The target is ferredoxin:thioredoxin reductase from Myxococcota.

Target sequence: MASEVAKAKVRKFVETYAAKGPYGLYPEAPVVESVIDGLAENLEAHGKLYCPCVPIEDALARGRELVCPCTPHHDDIARQGHCDCSLFAAKDFVVLRRPVVKDGGNGGP

Starting binder sequence: SVDEMLKRLKSIVESYIDDGKLEKDDDVEVLLLMLDQFKEENPYEIARDVMEDILAEKGLSIP

Predicted structure:
Amino acid sequence: MASEVAKAKVRKFVETYAAKGPYGLYPEAPVVESVIDGLAENLEAHGKLYCPCVPIEDALARGRELVCPCTPHHDDIARQGHCDCSLFAAKDFVVLRRPVVKDGGNGGP
Amino acid sequence: SVDEMLKRLKSIVESYIDDGKLEKDDDVEVLLLMLDQFKEENPYEIARDVMEDILAEKGLSIP
Repeated sequence: MASEVAKAKVRKFVETYAAKGPYGLYPEAPVVESVIDGLAENLEAHGKLYCPCVPIEDALARGRELVCPCTPHHDDIARQGHCDCSLFAAKDFVVLRRPVVKDGGNGGP
Repeated sequence: SVDEMLKRLKSIVESYIDDGKLEKDDDVEVLLLMLDQFKEENPYEIARDVMEDILAEKGLSIP
């Protein structure tokens, strides 16, 4: 478990990038919180914000590429609307609840 | 390079702390984290903007 101080520091880091950068946060708060927790654990254990969705030995081997914001997130967001760990997303990204794909006037309520 | 620009900003922040002109509070700690973790042009600009805001509250600026 990462400390509350580490979690608070990571949250401010993430929120600042979302507020001032090209993207926003993934729109599911519990998912974002889980990723923040993982980043805080890696910050305390390894001194950097290594991506928590990659095995730590692989992140250490790849180095700065996997330090948040990781290098692949630009391509991932362009392709799928959100980064692979679901921390950041395109500002217009939404999670679809349920498709209502009909002509709106199908005659029913 | 972006790395050189980030290293310059980090050095300035550390100098202000060492000179006693800037307290290492929560906001400065987040700034130092950004200066250590960022590696691209847009994030550099974000860190610079954050740094300017923090320093302005103390009557300081980026030289």

Every structure and binding outcome here comes from prediction, and nothing has been measured.

## Step 1: positions 39 and 42

The binder edits are Lys39 to Met and Asn42 to Ser. Loop residue Lys39 hydrogen-bonds to the backbone of target Arg64, Val67 and Pro69, while Asn42, in helix 3, grazes target Gly21 and Pro22. Owing to these edits, the predicted complex weakens sharply. Met39 merely rests against Arg64, and Ser42 has no lasting contact. Methionine cannot donate side-chain hydrogen bonds, a likely cost, though the edits are not separated.

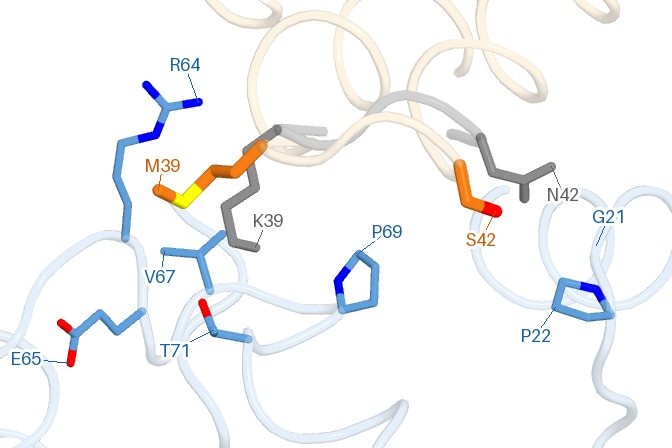
Lys39 to Met and Asn42 to Ser near target Arg64, Pro69 and Pro22, with old side chains gray, new ones orange and target residues blue. These views use one predicted model apiece and draw its polar contacts as dashes; the text goes by what most predictions agree on, which may be fewer bonds.

## Step 2: position 40

The edit is Glu40 to Ile, at a loop residue that hydrogen-bonds to target His74. This variant is predicted to bind far worse. The model cannot place it reliably, so its contacts are unknown. Plausibly, a branched hydrocarbon is a poor substitute for a carboxylate facing a polar partner.

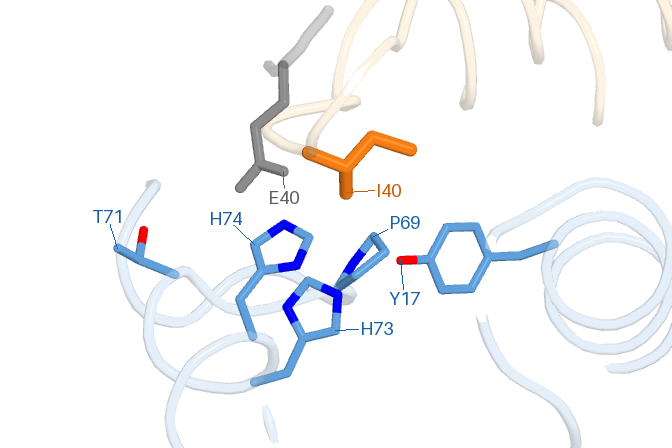
Glu40 to Ile near target Thr71, His73 and His74.

## Step 3: position 38

Phe38 to Leu replaces a loop aromatic that lies against target Phe13, Tyr17 and Pro69. In comparison to the parent sequence, the variant loses predicted affinity. Leu38 keeps Tyr17 and Pro69 but misses Phe13, suggesting that this hydrophobic patch needs a ring's reach.

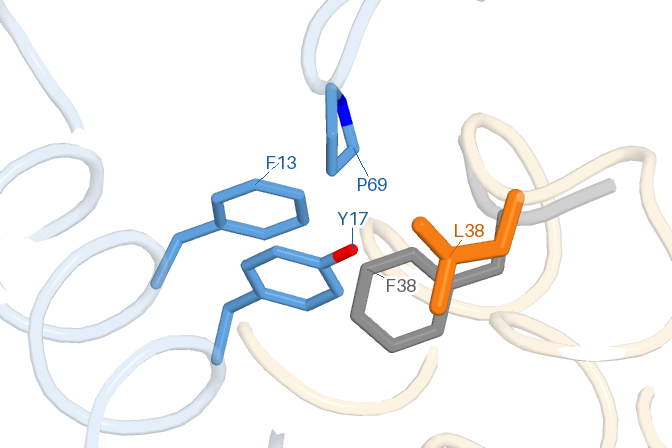
Phe38 to Leu beside target Phe13, Tyr17 and Pro69.

## Step 4: position 39

Lys39 to Thr changes the residue bonded to the target backbone at Arg64, Val67 and Pro69. The binder bearing it underperforms the parent sequence in prediction. Thr39 only brushes Arg64. Threonine can donate a hydrogen bond but is probably too short to deliver it here.

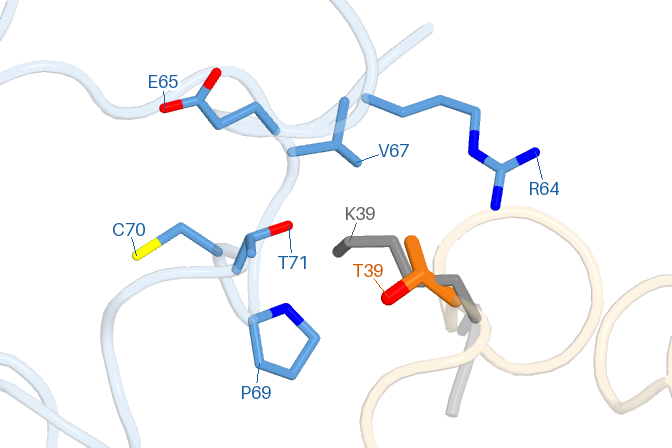
Lys39 to Thr near target Arg64, Val67 and Pro69.

## Step 5: positions 30, 39, 42 and 57

The edits are Val30 to Asn, Lys39 to His, Asn42 to Gln and Glu57 to Lys. Val30, in helix 2, leans on target Lys9 and Lys12, Lys39 makes its backbone bonds, Asn42 is peripheral, and Glu57 lies off the interface. Owing to this set, the modelled complex strengthens, and all four edits enter the parent sequence.

Asn30 hydrogen-bonds to target Thr16 and the Phe13 backbone. His39 keeps a bond to the Arg64 backbone, Gln42 bonds to target Tyr17 and touches Pro22 and His74, and Lys57 stays clear. Binder Glu40 switches from target His74 to Thr71. The new polar contacts may explain the gain, but no single edit can be credited.

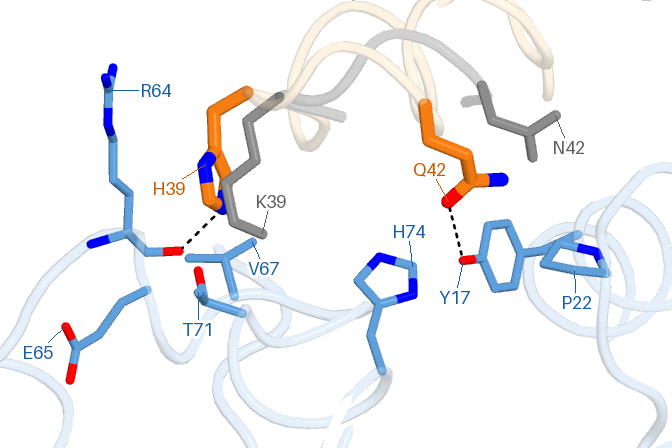
Lys39 to His and Asn42 to Gln among target Tyr17, Pro22, Arg64 and His74.

## Step 6: positions 26 and 42

Asp26 to Arg is paired with Gln42 to Asn. Asp26, in helix 2, sits against target Lys12, and Gln42 bonds to target Tyr17. The variant is expected to bind much worse. No dependable binding arrangement emerges. Arginine may be repelled by Lys12, and the shorter asparagine may fall short of Tyr17.

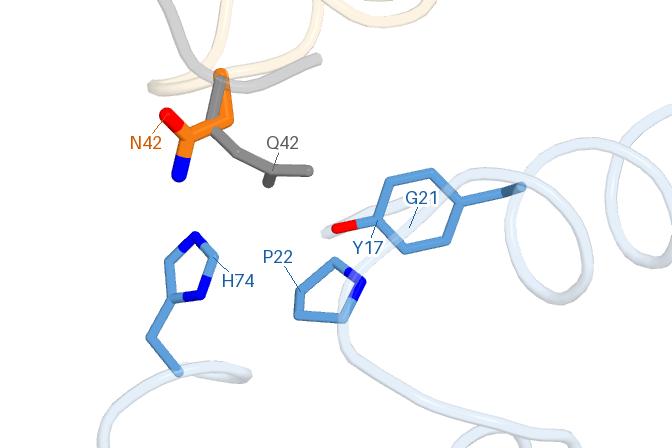
Gln42 to Asn, overlaid on the parent's pose, near target Tyr17, Pro22 and His74.

## Step 7: positions 3 and 36

The edits are Asp3 to Arg and Asp36 to Phe. Asp3, in helix 1, forms a salt bridge with target Arg64, and the backbone of Asp36, in helix 2, bonds to target Lys48. Compared with the parent sequence, predicted affinity falls. Arg3 puts a positive charge beside Arg64, while Phe36 finds no stable partner. Either repulsion or the lost Lys48 contact could be responsible.

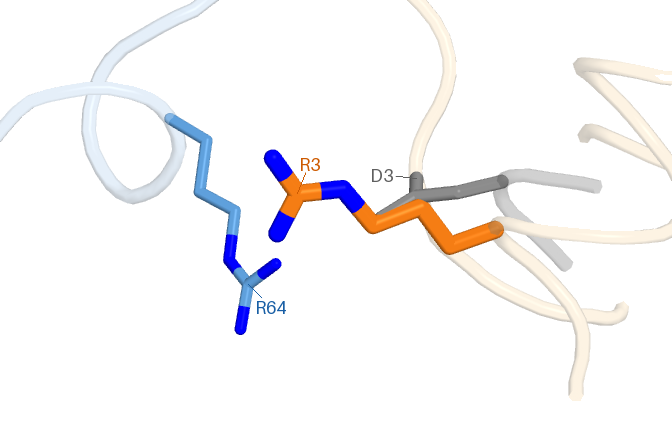
Asp3 to Arg beside target Arg64.

## Step 8: positions 27, 33, 40 and 42

This step combines Asp27 to Asn, Leu33 to Tyr, Glu40 to Ile and Gln42 to Glu. On the target, Asp27 pairs with Lys12, Leu33 nestles against Phe13 and Leu43, Glu40 bonds to Thr71, and Gln42 bonds to Tyr17. The binder bearing them falls far below the parent sequence in prediction. Its placement is uncertain. Ile40 alone was similarly damaging in step 2, so little can be inferred about the other edits.

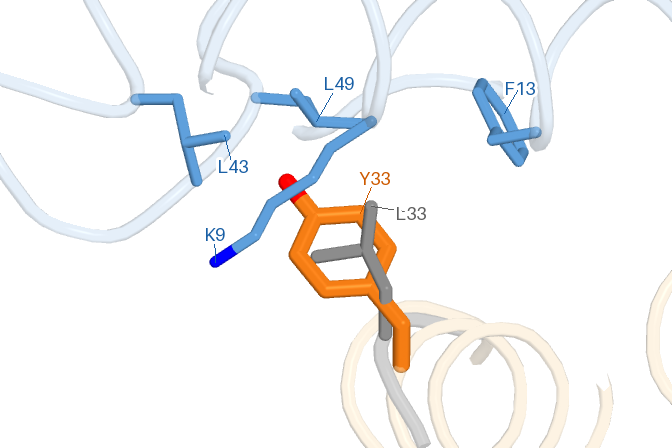
Leu33 to Tyr among target Lys9, Phe13, Leu43 and Leu49.

## Step 9: positions 40 and 42

Glu40 to Gln and Gln42 to Trp replace the hydrogen-bond partners of target Thr71 and Tyr17, respectively. Owing to the pair, the computed complex weakens. Gln40 bonds to the target Pro69 backbone instead, and Trp42 touches only target Pro22. The new bond and larger ring apparently do not repay the lost charge and contacts.

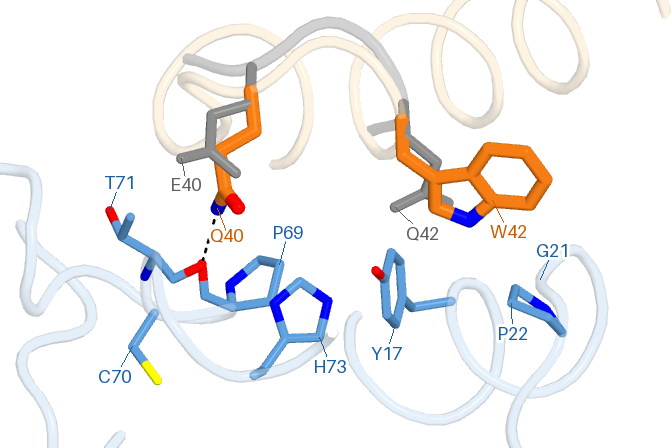
Glu40 to Gln and Gln42 to Trp near target Tyr17, Pro22, Pro69 and Thr71.

## Step 10: position 26

Asp26 to Ala trims the side chain resting on target Lys12. The variant is predicted to bind about the same, and the parent sequence is kept. Ala26 hardly reaches Lys12, so the aspartate's contact seems to contribute little.

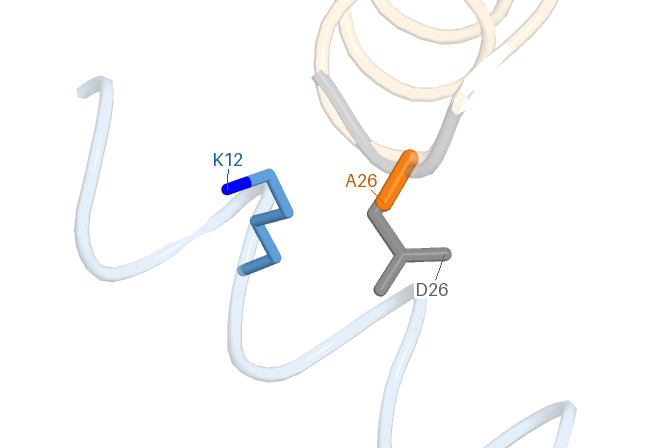
Asp26 to Ala beside target Lys12.

## Step 11: positions 26 and 30

The edits are Asp26 to Trp and Asn30 to Met. Both old residues touch target Lys12, and Asn30 also bonds to target Thr16 and the Phe13 backbone. Relative to the parent sequence, the binder shows a loss of predicted affinity. Trp26 spreads over target Val5, Ala8, Lys9 and Lys12, and Met30 covers Lys12, Phe13 and Thr16. Broader packing seems not to compensate for the missing hydrogen bonds, although tryptophan's bulk could itself be the problem.

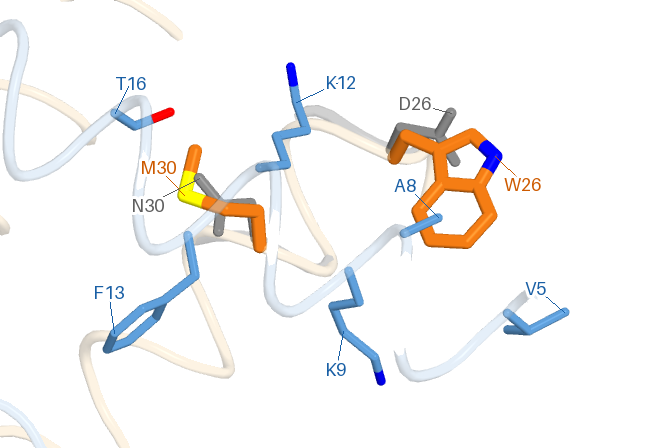
Asp26 to Trp and Asn30 to Met along target Lys9, Lys12, Phe13 and Thr16.

## Step 12: positions 26, 40, 42 and 50

The edits are Asp26 to Asn, Glu40 to Lys, Gln42 to Lys and Val50 to Gln. The old residues meet target Lys12, Thr71, Tyr17 and Lys20, respectively. The binder bearing them is predicted to underperform the parent sequence. Asn26 stays on Lys12, and Gln50 adds target Thr16, but neither new lysine keeps its predecessor's hydrogen bond. Those losses, or extra positive charge facing a target surface rich in basic residues, may be the cause.

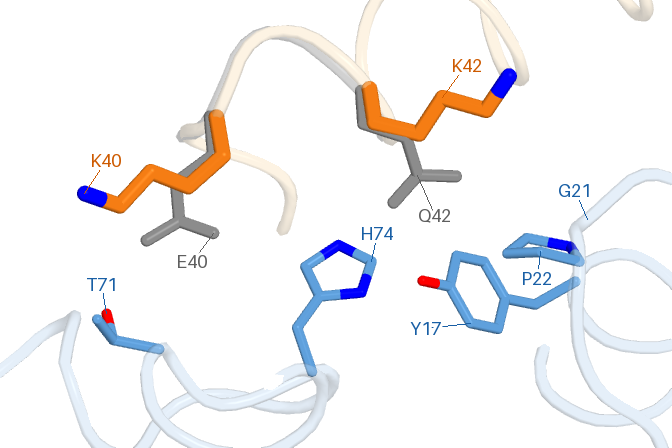
Glu40 to Lys and Gln42 to Lys near target Tyr17, Pro22, Thr71 and His74.

## Step 13: position 43

Pro43 to Gln changes a residue early in helix 3 that just skims target Pro69. Owing to this edit, the predicted complex strengthens, and Gln43 joins the parent sequence. It packs against Pro69, while binder Phe38 gains contact with target Tyr17. Binder Glu40 returns from target Thr71 to His74, and Gln42 gives up its bond to Tyr17. The longer, more flexible residue probably lets this region settle more closely around Pro69.

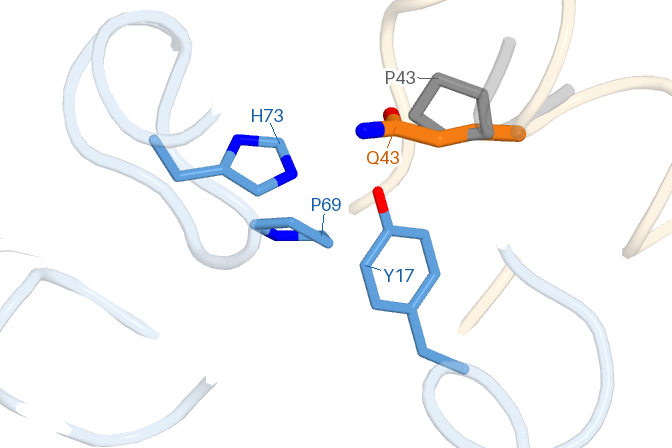
Pro43 to Gln near target Tyr17, Pro69 and His73.

## Step 14: positions 4 and 38

Glu4 to Ala accompanies Phe38 to Tyr. Glu4, in helix 1, has no regular target partner, while Phe38 lies against target Phe13, Tyr17 and Pro69. The variant is predicted to bind better, and both edits are carried forward. Ala4 remains off the interface. Tyr38 keeps Phe13 and Pro69, loses Tyr17 and shows no new hydrogen bond, so the contacts do not explain the gain.

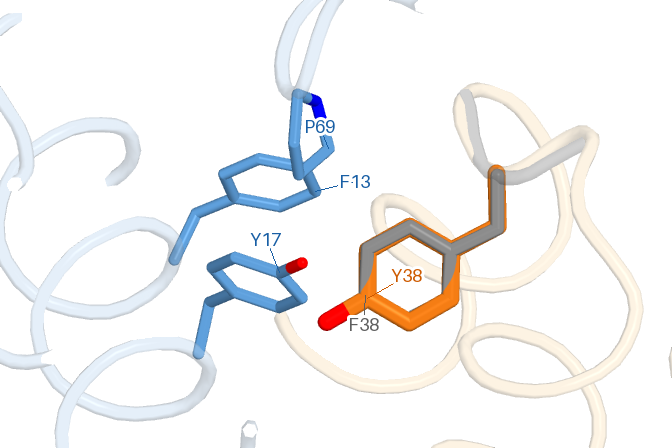
Phe38 to Tyr beside target Phe13, Tyr17 and Pro69.

## Step 15: positions 37 and 43

The edits are Gln37 to Asn and Gln43 to Pro. Gln37, at the end of helix 2, fits among target Phe13, Lys48, Leu49 and Val67, bonding to the Gly47 and Leu49 backbone. Gln43 now bonds to the target Pro69 backbone as well as packing there. In comparison to the parent sequence, modelled affinity drops. Asn37 loses Gly47 and Lys48, and Pro43 touches target Tyr17 instead of Pro69. The reversal agrees with step 13, leaving the cost of shortening position 37 uncertain.

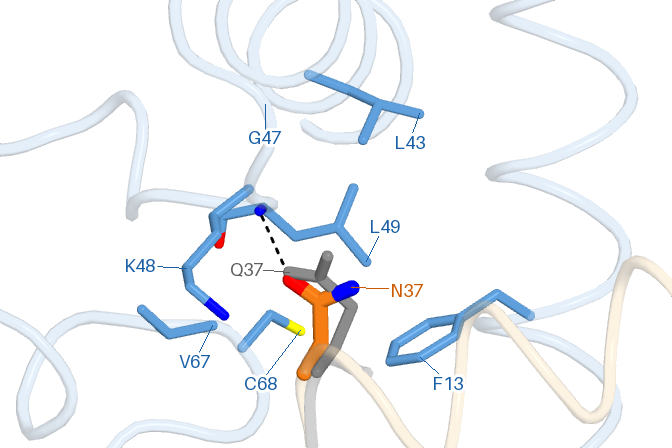
Gln37 to Asn among target Phe13, Gly47, Lys48, Leu49 and Val67.

## Step 16: positions 3 and 39

Asp3 to Ser is paired with His39 to Gln. Asp3 makes its salt bridge with target Arg64, and in this parent His39 bonds to the target backbone at Arg64, Val67 and Pro69. The binder bearing both is predicted to perform like the parent sequence, which stays in place. Ser3 loses contact, while Gln39 keeps the Arg64 backbone bond, and the backbones of binder Asp36 and Gln37 gain bonds to Arg64. The salt bridge appears dispensable here, perhaps because those bonds compensate.

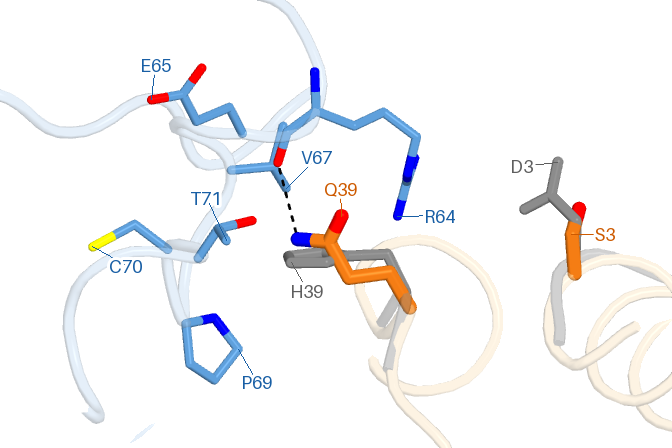
Asp3 to Ser and His39 to Gln near target Arg64, Val67 and Pro69.

## Step 17: positions 3, 26, 39 and 43

The edits are Asp3 to Lys, Asp26 to His, His39 to Tyr and Gln43 to Ile. Asp3 pairs with target Arg64, Asp26 now only grazes target Lys12, and His39 and Gln43 bond to the backbone of the target loop around Pro69. Owing to these edits, the computed complex weakens greatly. Lys3 makes no contact and His26 remains marginal. Tyr39 lies on Arg64 and Ile43 on target Tyr17 and Pro69, both without hydrogen bonds. Losing those backbone anchors is the likeliest explanation, though it is not isolated.

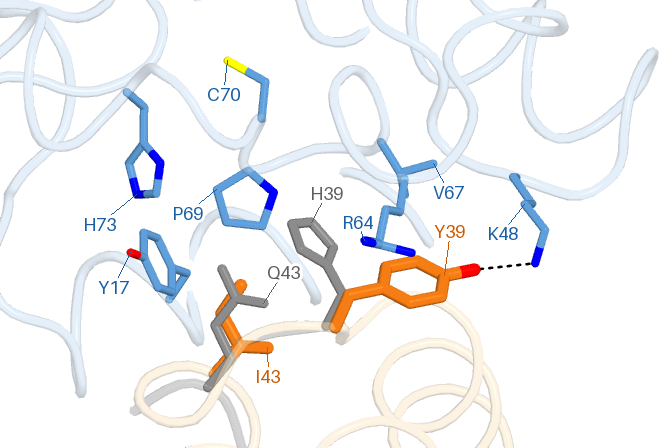
His39 to Tyr and Gln43 to Ile near target Tyr17, Arg64, Val67 and Pro69.

## Step 18: positions 30, 37, 39 and 42

This step combines Asn30 to Asp, Gln37 to Asp, His39 to Trp and Gln42 to His. The first three old residues hydrogen-bond to the target backbone around Phe13, Leu49 and Arg64, respectively, and Gln42 rests on target Pro22. The variant is expected to bind far worse. The prediction settles on no trustworthy pose. Aspartate cannot donate hydrogen bonds to backbone carbonyls as the amides can, and tryptophan may be too bulky, but their separate effects are unknown.

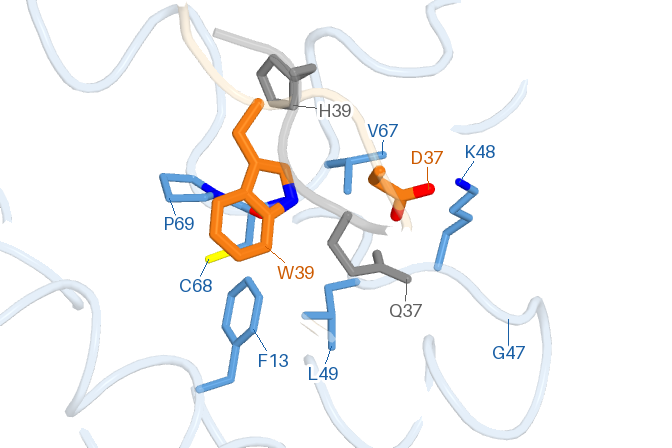
Gln37 to Asp and His39 to Trp, overlaid on the parent's pose, near target Gly47, Leu49, Val67 and Pro69.

## The resulting design

The best design is the one from step 14: SVDAMLKRLKSIVESYIDDGKLEKDDDVENLLLMLDQYHEEQQYEIARDVMEDILAKKGLSIP

It carries Ala4, Asn30, Tyr38, His39, Gln42, Gln43 and Lys57. Its interface is modelled with confidence, and it is predicted to bind far better than the starting binder.

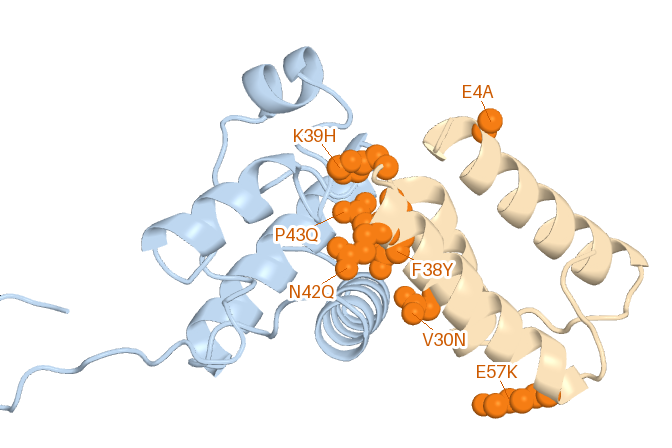
The whole final complex, with the target pale blue, the binder pale orange and side chains that differ from the start as orange spheres.

## What the predictions favor

The predictions favor a hydrophobic center surrounded by well-placed hydrogen bonds. Binder Leu33, Met34 and an aromatic at 38 cover target Phe13, and leucine at 38 does less well. Around them, the favored residues are Asn30, Gln37, His39 and Gln43, all bonding to the target backbone, although several are supported only by combined edits. Position 39 appears to need a donor that reaches the Arg64 backbone, as lysine, histidine and glutamine do. Glutamate remains the preferred residue at 40, near target His74 and Thr71.

At the rim, binder Asp27, Glu29, Asp36, Asp49 and Asp53 pair with target lysines 9, 12, 20 and 48, while binder Ile46 and Val50 pack against Lys20. Most of these contacts are not tested individually. Binder positions 3 and 26 tolerate serine and alanine, respectively. The predictions argue against placing positive charge beside target Arg64 or Lys12, restoring proline at binder position 43, or trading hydrogen bonds for hydrophobic bulk at binder positions 30, 39 and 40.